The target was a BrnT family toxin from Azospirillum rugosum.

Target sequence: MRYRIACSTLGINMRIARIGKLTFRQTSEEFEGFDWNEPNRDRHFAKHGIDFPIVAEVDWSKILKAPDTRKRYHPQRSVCLAFCPKLGRVLVIVYEKTDGVGTIISVRLANHVEEKLFHA

Starting minibinder: MKKKELLKEIRKIYRELEKLYRKIEKNPDSKERKKLEKKFKRLMRRFLRLALELKGKKYGFAFPEKINVKKLFKRIQKDLKEVEKIASQ

This is the structural model for those sequences.
């Protein structure tokens, strides 16, 4: 994995970071609500141990966000690193946002590299 | 439950949501507004569940702690038009 962090020169520290083909920018997100496919939720919980409703308890005011170029057929899909105060952990969240609603595709704990990147 | 009967119940809940929306807009910053928003979330969950049942979709949902009632109500209006269209097929 290759890491590159660049800060904005505009008097606000906006971080840019890379993990593989994903280019993360520091930003915020605002949602009117979240939804998800229930069979997908059950499958992801069995695999990762993190349930989709936790996304409503994430700190969306400071995230690292990247377009999900790994999935070429989903141009609205984003990957983010976001802190969850309830868990005391950084989550990796894959979602699509439409009309203010975040459709949750995947939620997992960040690995060591991703945690360091988020807190850098 | 038959789509026509689901639509009837969805419309009933919609009218209650509209009443709550109007009350919330008249109370911009109060304990009363927080109580009304809690009731709005509760009714919106019921609205969404019935709408999803009518659409035949297995979807779950959650709301953030802070909500924008105006934007959510516009979403409800859009969803109502969608379920009315589906129920007329």
């Amino acid at each position: 994995m290759r890491y590159r962090i660049a800060c904005s020169t505009l008097g606000i520290n906006m971080r840019i970071a890379r993990i593989g083909k994903l280019t993360f920018r520091q930003t915020s997100e605002e949602f009117e609500g979240f939804d998800w496919n229930e069979p997908n939720r059950d499958r992801h919980f069995a695999k990762h141990g993190i349930d989709f409703p936790i996304v409503a308890e994430v700190d969306w005011s400071k995230i690292l966000k990247a377009p999900d170029t790994r999935k070429r057929y989903h141009p609205q899909r984003s990957v983010c690193l976001a802190f969850c105060p309830k868990l005391g952990r950084v989550l990796v969240i894959v979602y699509e946002k439409t009309d203010g609603v975040g459709t949750i595709i995947s939620v997992r704990l960040a690995n060591h590299v991703e945690e360091k990147l988020f807190h850098a | 439950m038959k789509k026509k009967e689901l639509l009837k119940e969805i419309r009933k809940i919609y009218r209650e949501l509209e009443k709550l929306y109007r009350k919330i807009e008249k109370n911009p910053d109060s304990k009363e507004r927080k109580k009304l928003e809690k009731k709005f979330k509760r009714l919106m969950r019921r609205f969404l569940r019935l709408a999803l049942e009518l659409k035949g979709k297995k979807y779950g949902f959650a709301f953030p702690e802070k909500i924008n009632v105006k934007k959510l109500f516009k979403r409800i209006q859009k969803d109502l038009k969608e379920v009315e269209k589906i129920a007329s097929q």

All structures and binding outcomes described here were predicted by computation rather than measured.

The first candidate was Lys71Arg, in the binder's third helix, and its predicted grip on the target was tighter than before. Arginine kept the packing and salt bridge that lysine had made with target Glu32, and its broad guanidinium group may pair better with that carboxylate. Elsewhere, binder Phe61 shifted from target Asp35 to Gly33 and Phe34, while binder Pro64 lost touch with Phe34. This became the current lead.

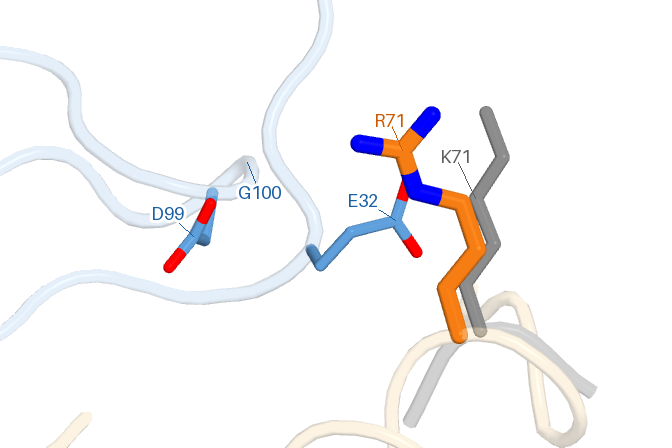
Lys71Arg near target Glu32 and Asp99, with the old side chain gray, the new one orange and target residues blue. The close-ups each come from a single predicted structure, whose polar contacts are dashed; the description keeps to bonds found in a majority of the models.

As a variant of the current lead, Pro64Lys was predicted to be a far weaker binder. Proline, in the loop after the binder's strand, had rested against target Glu32. With lysine, no reliable complex emerged. The rigid ring probably shaped the loop in a way that a flexible chain could not, even one with a charge suited to Glu32.

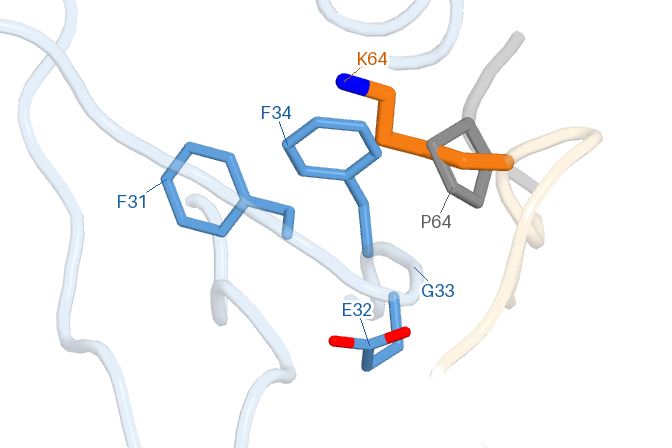
Pro64Lys beside target Glu32, Gly33 and Phe34.

The computed effect of Phe61Val on binding was favorable. In the binder's strand, phenylalanine had lain against target Gly33 and Phe34, whereas valine only grazed Phe34, Asp35 and Trp36. Binder Phe63 now met Gly33 and Pro64 regained Phe34, although binder Lys78 lost its salt bridge to target Asp99. Valine favors strand geometry, and its smaller size may have let its neighbors settle closer. It joined Arg71 in the current lead.

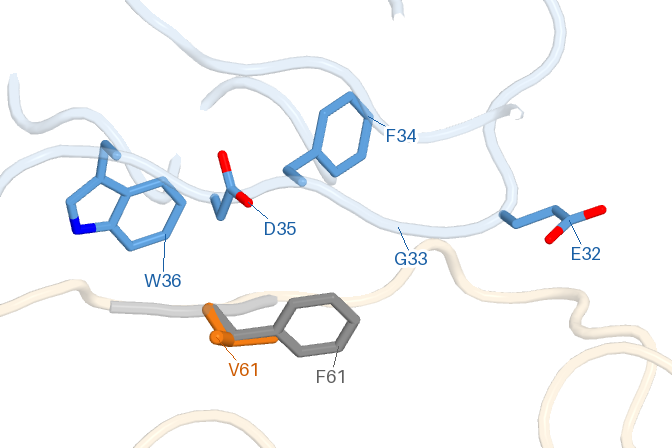
Phe61Val alongside target Gly33, Phe34, Asp35 and Trp36.

With Ala62Leu, the binder was expected to bind much less tightly. This strand alanine had formed a backbone hydrogen bond with target Phe34 and tucked its methyl group against Phe34 and Trp36. The leucine candidate could not be placed with confidence, suggesting too little room beside those rings.

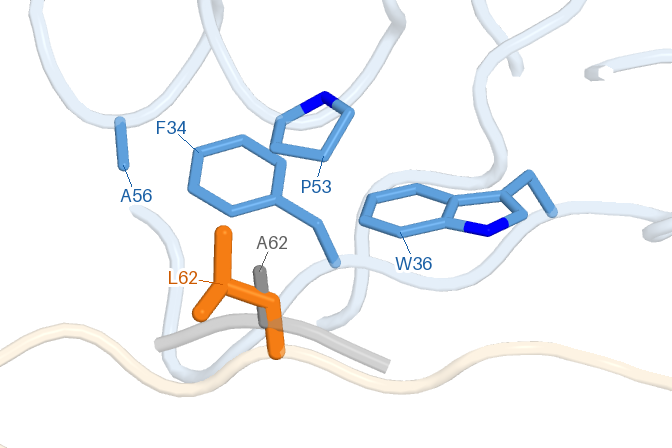
Ala62Leu among target Phe34, Trp36 and Ala56.

The Tyr59Glu candidate's modelled grip was far looser than the current lead's. Tyrosine, at the start of the binder's strand, had covered target Asp35, Trp36 and Asn37. Glutamate gave up that packing and put a negative charge near Asp35, so repulsion likely added to the loss.

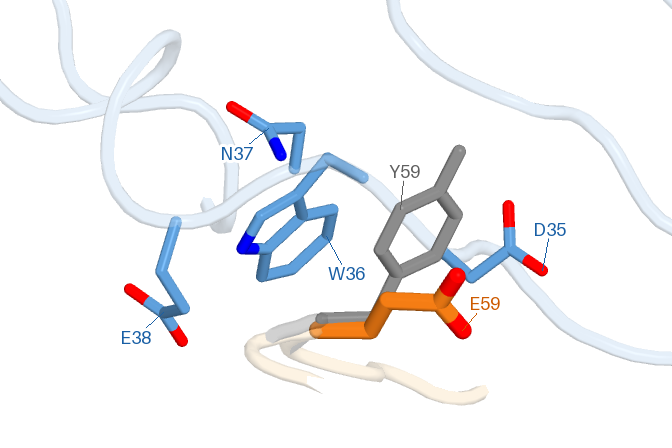
Tyr59Glu next to target Asp35, Trp36 and Asn37.

Arg75Trp, in the third helix, made a much weaker binder in the prediction. Arginine had lightly touched target Glu32, Asp99 and Val101. Tryptophan packed against Val101 alone, and binder Pro64 lost contact with Glu32. A positive charge between these acidic residues seemed to matter more than added hydrophobic bulk.

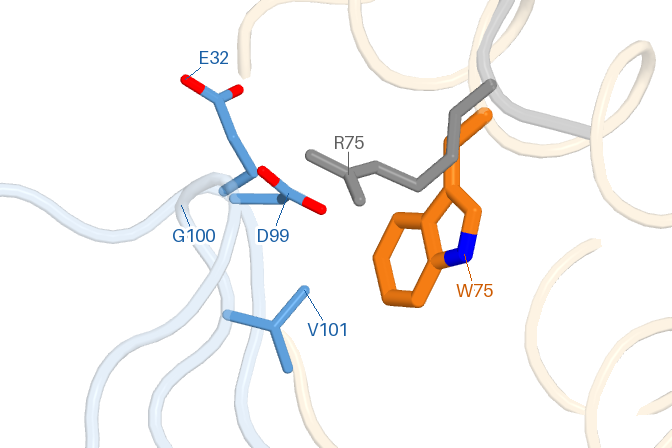
Arg75Trp near target Glu32, Asp99 and Val101.

For Gly60Phe, the predicted effect on binding was strongly unfavorable. The backbone of this strand glycine had hydrogen-bonded to target Trp36 and Glu38, and phenylalanine left the binder without a dependable docked position. The two chains probably ran too close here to admit a ring.

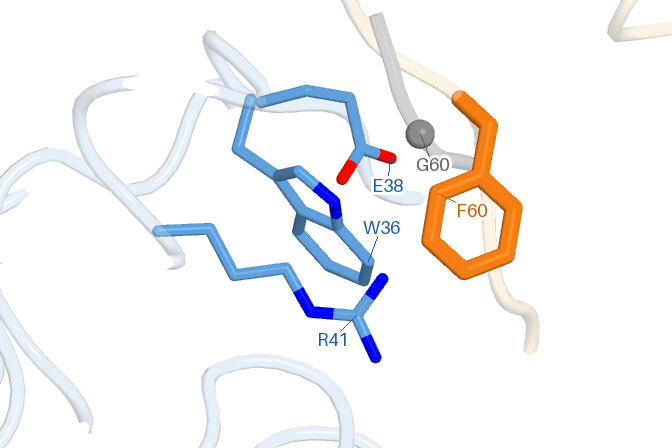
Gly60Phe facing target Trp36, Glu38 and Arg41.

With Ala62Ile, the binder was expected to hold on far less tightly. No convincing arrangement replaced alanine's backbone bond to target Phe34 and its fit against Phe34 and Trp36. Isoleucine generally suits strands, so this result, like that for leucine, pointed to crowding.

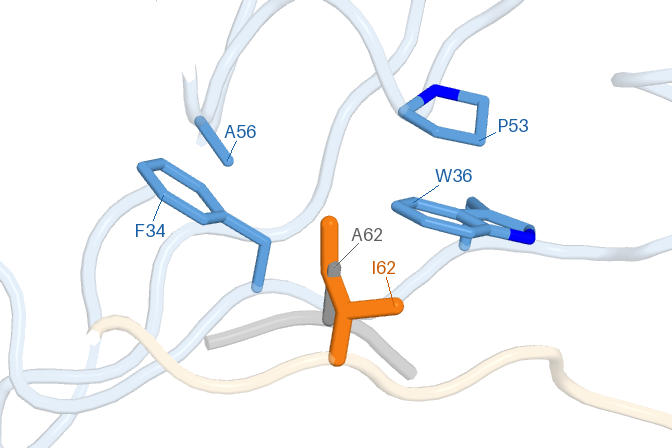
Ala62Ile among target Phe34, Trp36 and Ala56.

Tyr59Lys left the predicted grip much looser than before. Lysine kept tyrosine's contact with target Trp36 but lost those with Asp35 and Asn37, and it formed no salt bridge in return. A positive charge alone evidently did not replace the broad face of the ring.

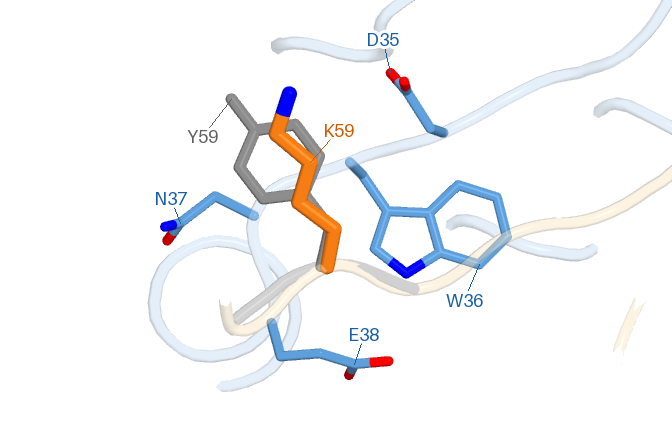
Tyr59Lys next to target Asp35, Trp36 and Asn37.

A candidate combining Leu52Ala, Tyr59Arg, Glu65Pro and Lys70Glu was computed to be a stronger binder than the current lead. Arg59 packed against target Trp36 and, unlike lysine, formed a salt bridge with Asp35. Its flat, charged tip may have supplied both a surface for packing and a partner for the acid. Pro65, in the loop, brushed target Ala56, where glutamate had made no lasting contact. Positions 52 and 70, in the second and third helices, had no persistent contact before or after. Arg59 offered the clearest explanation, but no change was tested alone, and all four passed into the current lead.

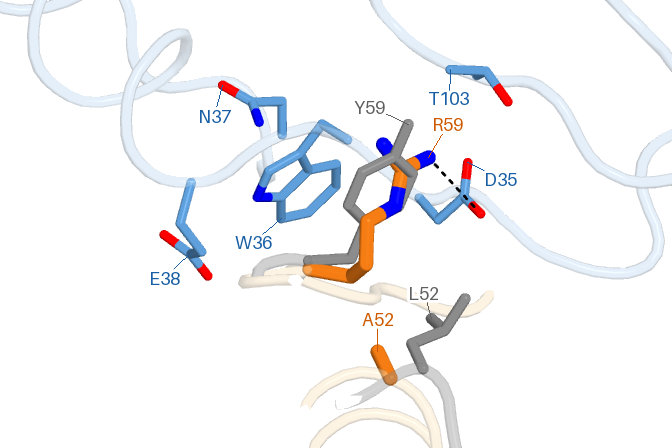
Tyr59Arg and Leu52Ala, shown with target Asp35, Trp36, Asn37 and Thr103.

Val61Pro had a sharply unfavorable effect on modelled binding. Valine had only skimmed target Phe34, Asp35 and Trp36, yet with proline there was no credible complex. Proline lacks a backbone NH and restricts the chain, so it probably distorted the strand between binder Gly60 and Ala62, both of which bonded to the target's backbone.

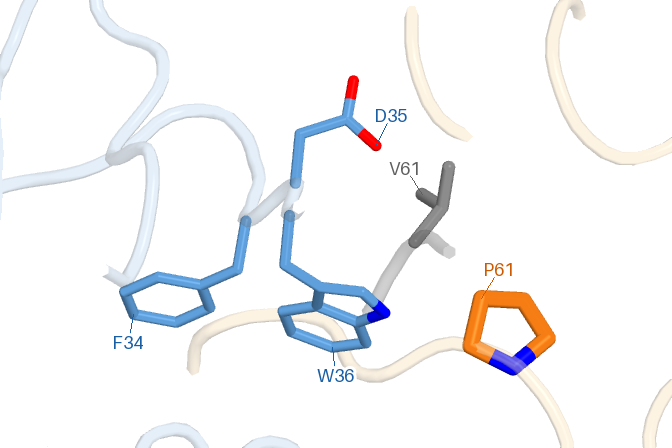
Val61Pro alongside target Phe34, Asp35 and Trp36.

With Phe63Tyr, Pro64Glu, Pro65His and Arg71Gly together, the binder was expected to bind much less tightly. In the current lead, binder Phe63 had packed on target Gly33, Pro64 on Glu32 and Phe34, and Pro65 lightly on Ala56, while Arg71 paired with Glu32. The candidate's placement was uncertain. Losing the loop's prolines, removing the salt bridge and bringing an acid near Glu32 could all have contributed, and their effects could not be separated.

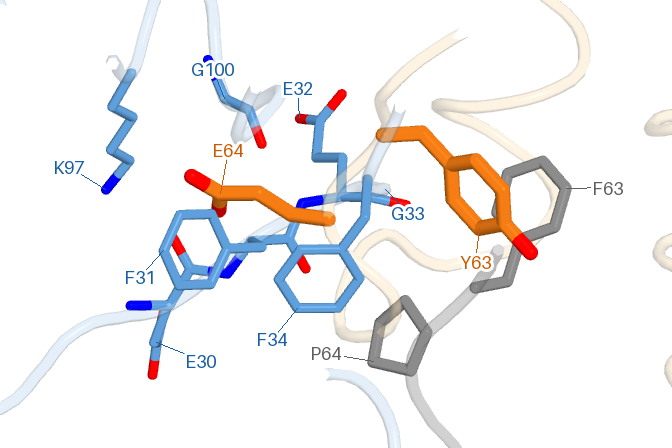
Pro64Glu and Phe63Tyr laid onto the earlier design's pose, near target Glu32, Gly33 and Phe34.

The candidate carrying Lys58Arg, Ala62Gly, Phe63Glu and Arg71Tyr also had a far looser predicted grip, with no well-defined binding mode. The backbone bond from binder Lys58, just before the strand, to target Glu38 could in principle have survived with arginine. The other changes removed the methyl against target Trp36, the ring against Gly33 and the charge paired with Glu32. Any of these might have been responsible.

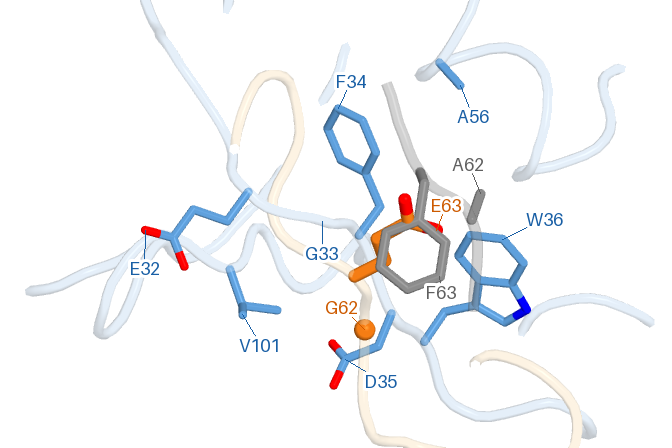
Ala62Gly and Phe63Glu laid onto the earlier design's pose, near target Gly33, Phe34 and Trp36.

Tyr14Ala, in the first helix, was predicted to be about as effective a binder as the current lead. Neither residue made steady contact with the target. Binder Gly60 lost its hydrogen bond to target Glu38, and binder Arg75 lost its salt bridge to Glu32 and its bond to the Asp99 backbone. The contacts did not explain why these losses cost so little. The change was not kept.

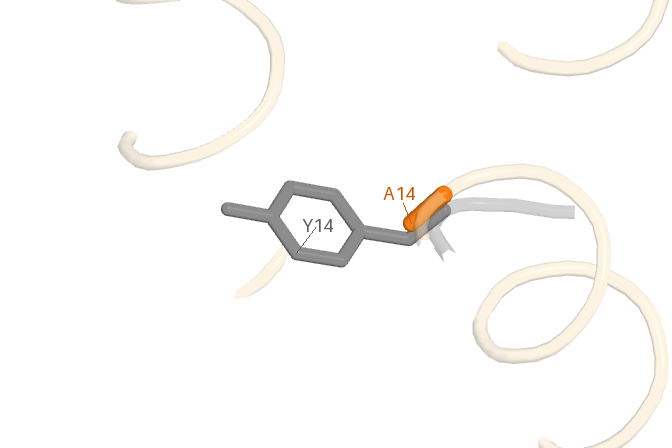
Tyr14Ala, with no target residue close enough to draw.

The computed effect of Pro28Lys on binding was essentially null. This loop position stayed clear of the target with either residue, which probably explains why replacing proline mattered so much less here than at position 64. The current lead was retained.

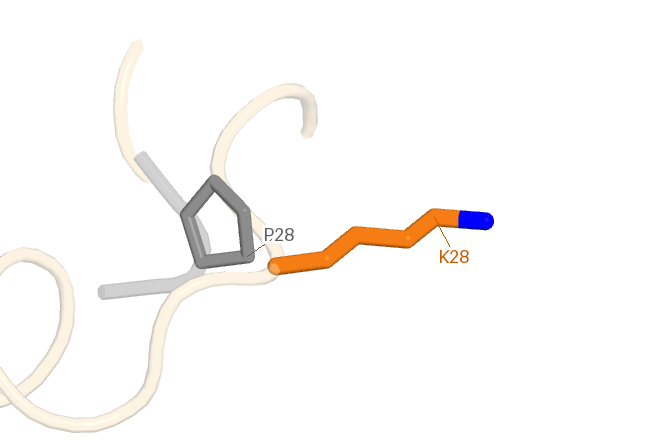
Pro28Lys, with no target residue near enough to show.

With Glu32Lys, in the binder's own second helix, the binder was expected to bind about as tightly. Neither side chain engaged the target, so the charge reversal apparently had little to act on. The hydrogen bond from binder Gly60 to target Glu38 again disappeared without an evident penalty. This change was also left out.

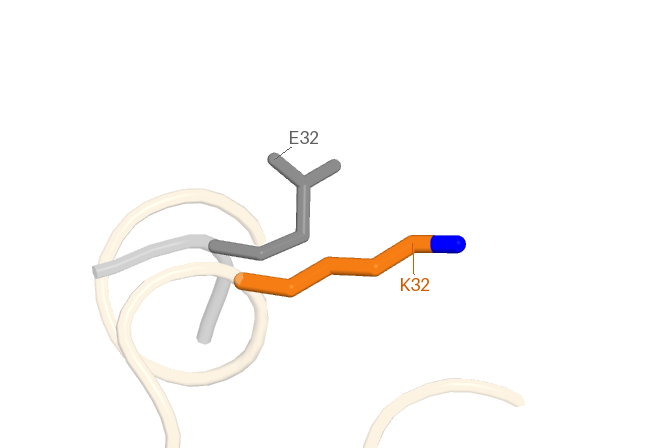
Binder Glu32Lys, with no target residue within drawing range.

The best design overall carried Leu52Ala, Tyr59Arg, Phe61Val, Glu65Pro, Lys70Glu and Lys71Arg. It was predicted to bind far better than the starting design, through a confidently modelled interface.

Final sequence: MKKKELLKEIRKIYRELEKLYRKIEKNPDSKERKKLEKKFKRLMRRFLRLAAELKGKKRGVAFPPKINVERLFKRIQKDLKEVEKIASQ

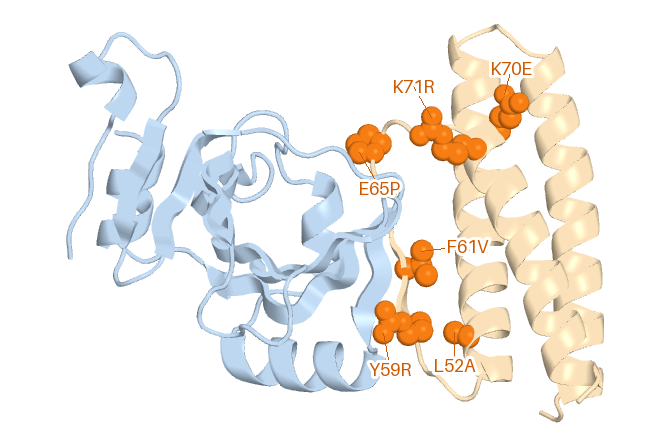
The whole final complex, with the target pale blue, the binder pale orange and side chains that differ from the start as orange spheres.

Against this target, the predictions favored a short binder strand paired with the target's own, with backbone hydrogen bonds from Lys58 to target Glu38, Gly60 to Trp36 and Ala62 to Phe34. They favored glycine at 60 and alanine at 62, where the larger residues tried were not tolerated, and valine over phenylalanine or proline at 61. In the following loop, the preferred designs kept Phe63 against target Gly33 and Pro64 against Glu32 and Phe34.

Around that strand, the predictions favored arginines facing the target's acids: Arg71 and Arg75 at Glu32, with Arg75 also reaching Asp99, and Arg59 at Asp35, though Arg59 was only tried alongside other changes. They argued against bulk at 60 and 62, proline within the strand, glutamate or lysine at 59, lysine at 64 and tryptophan at 75. The changes at binder positions 14, 28 and 32, away from the interface, made little predicted difference.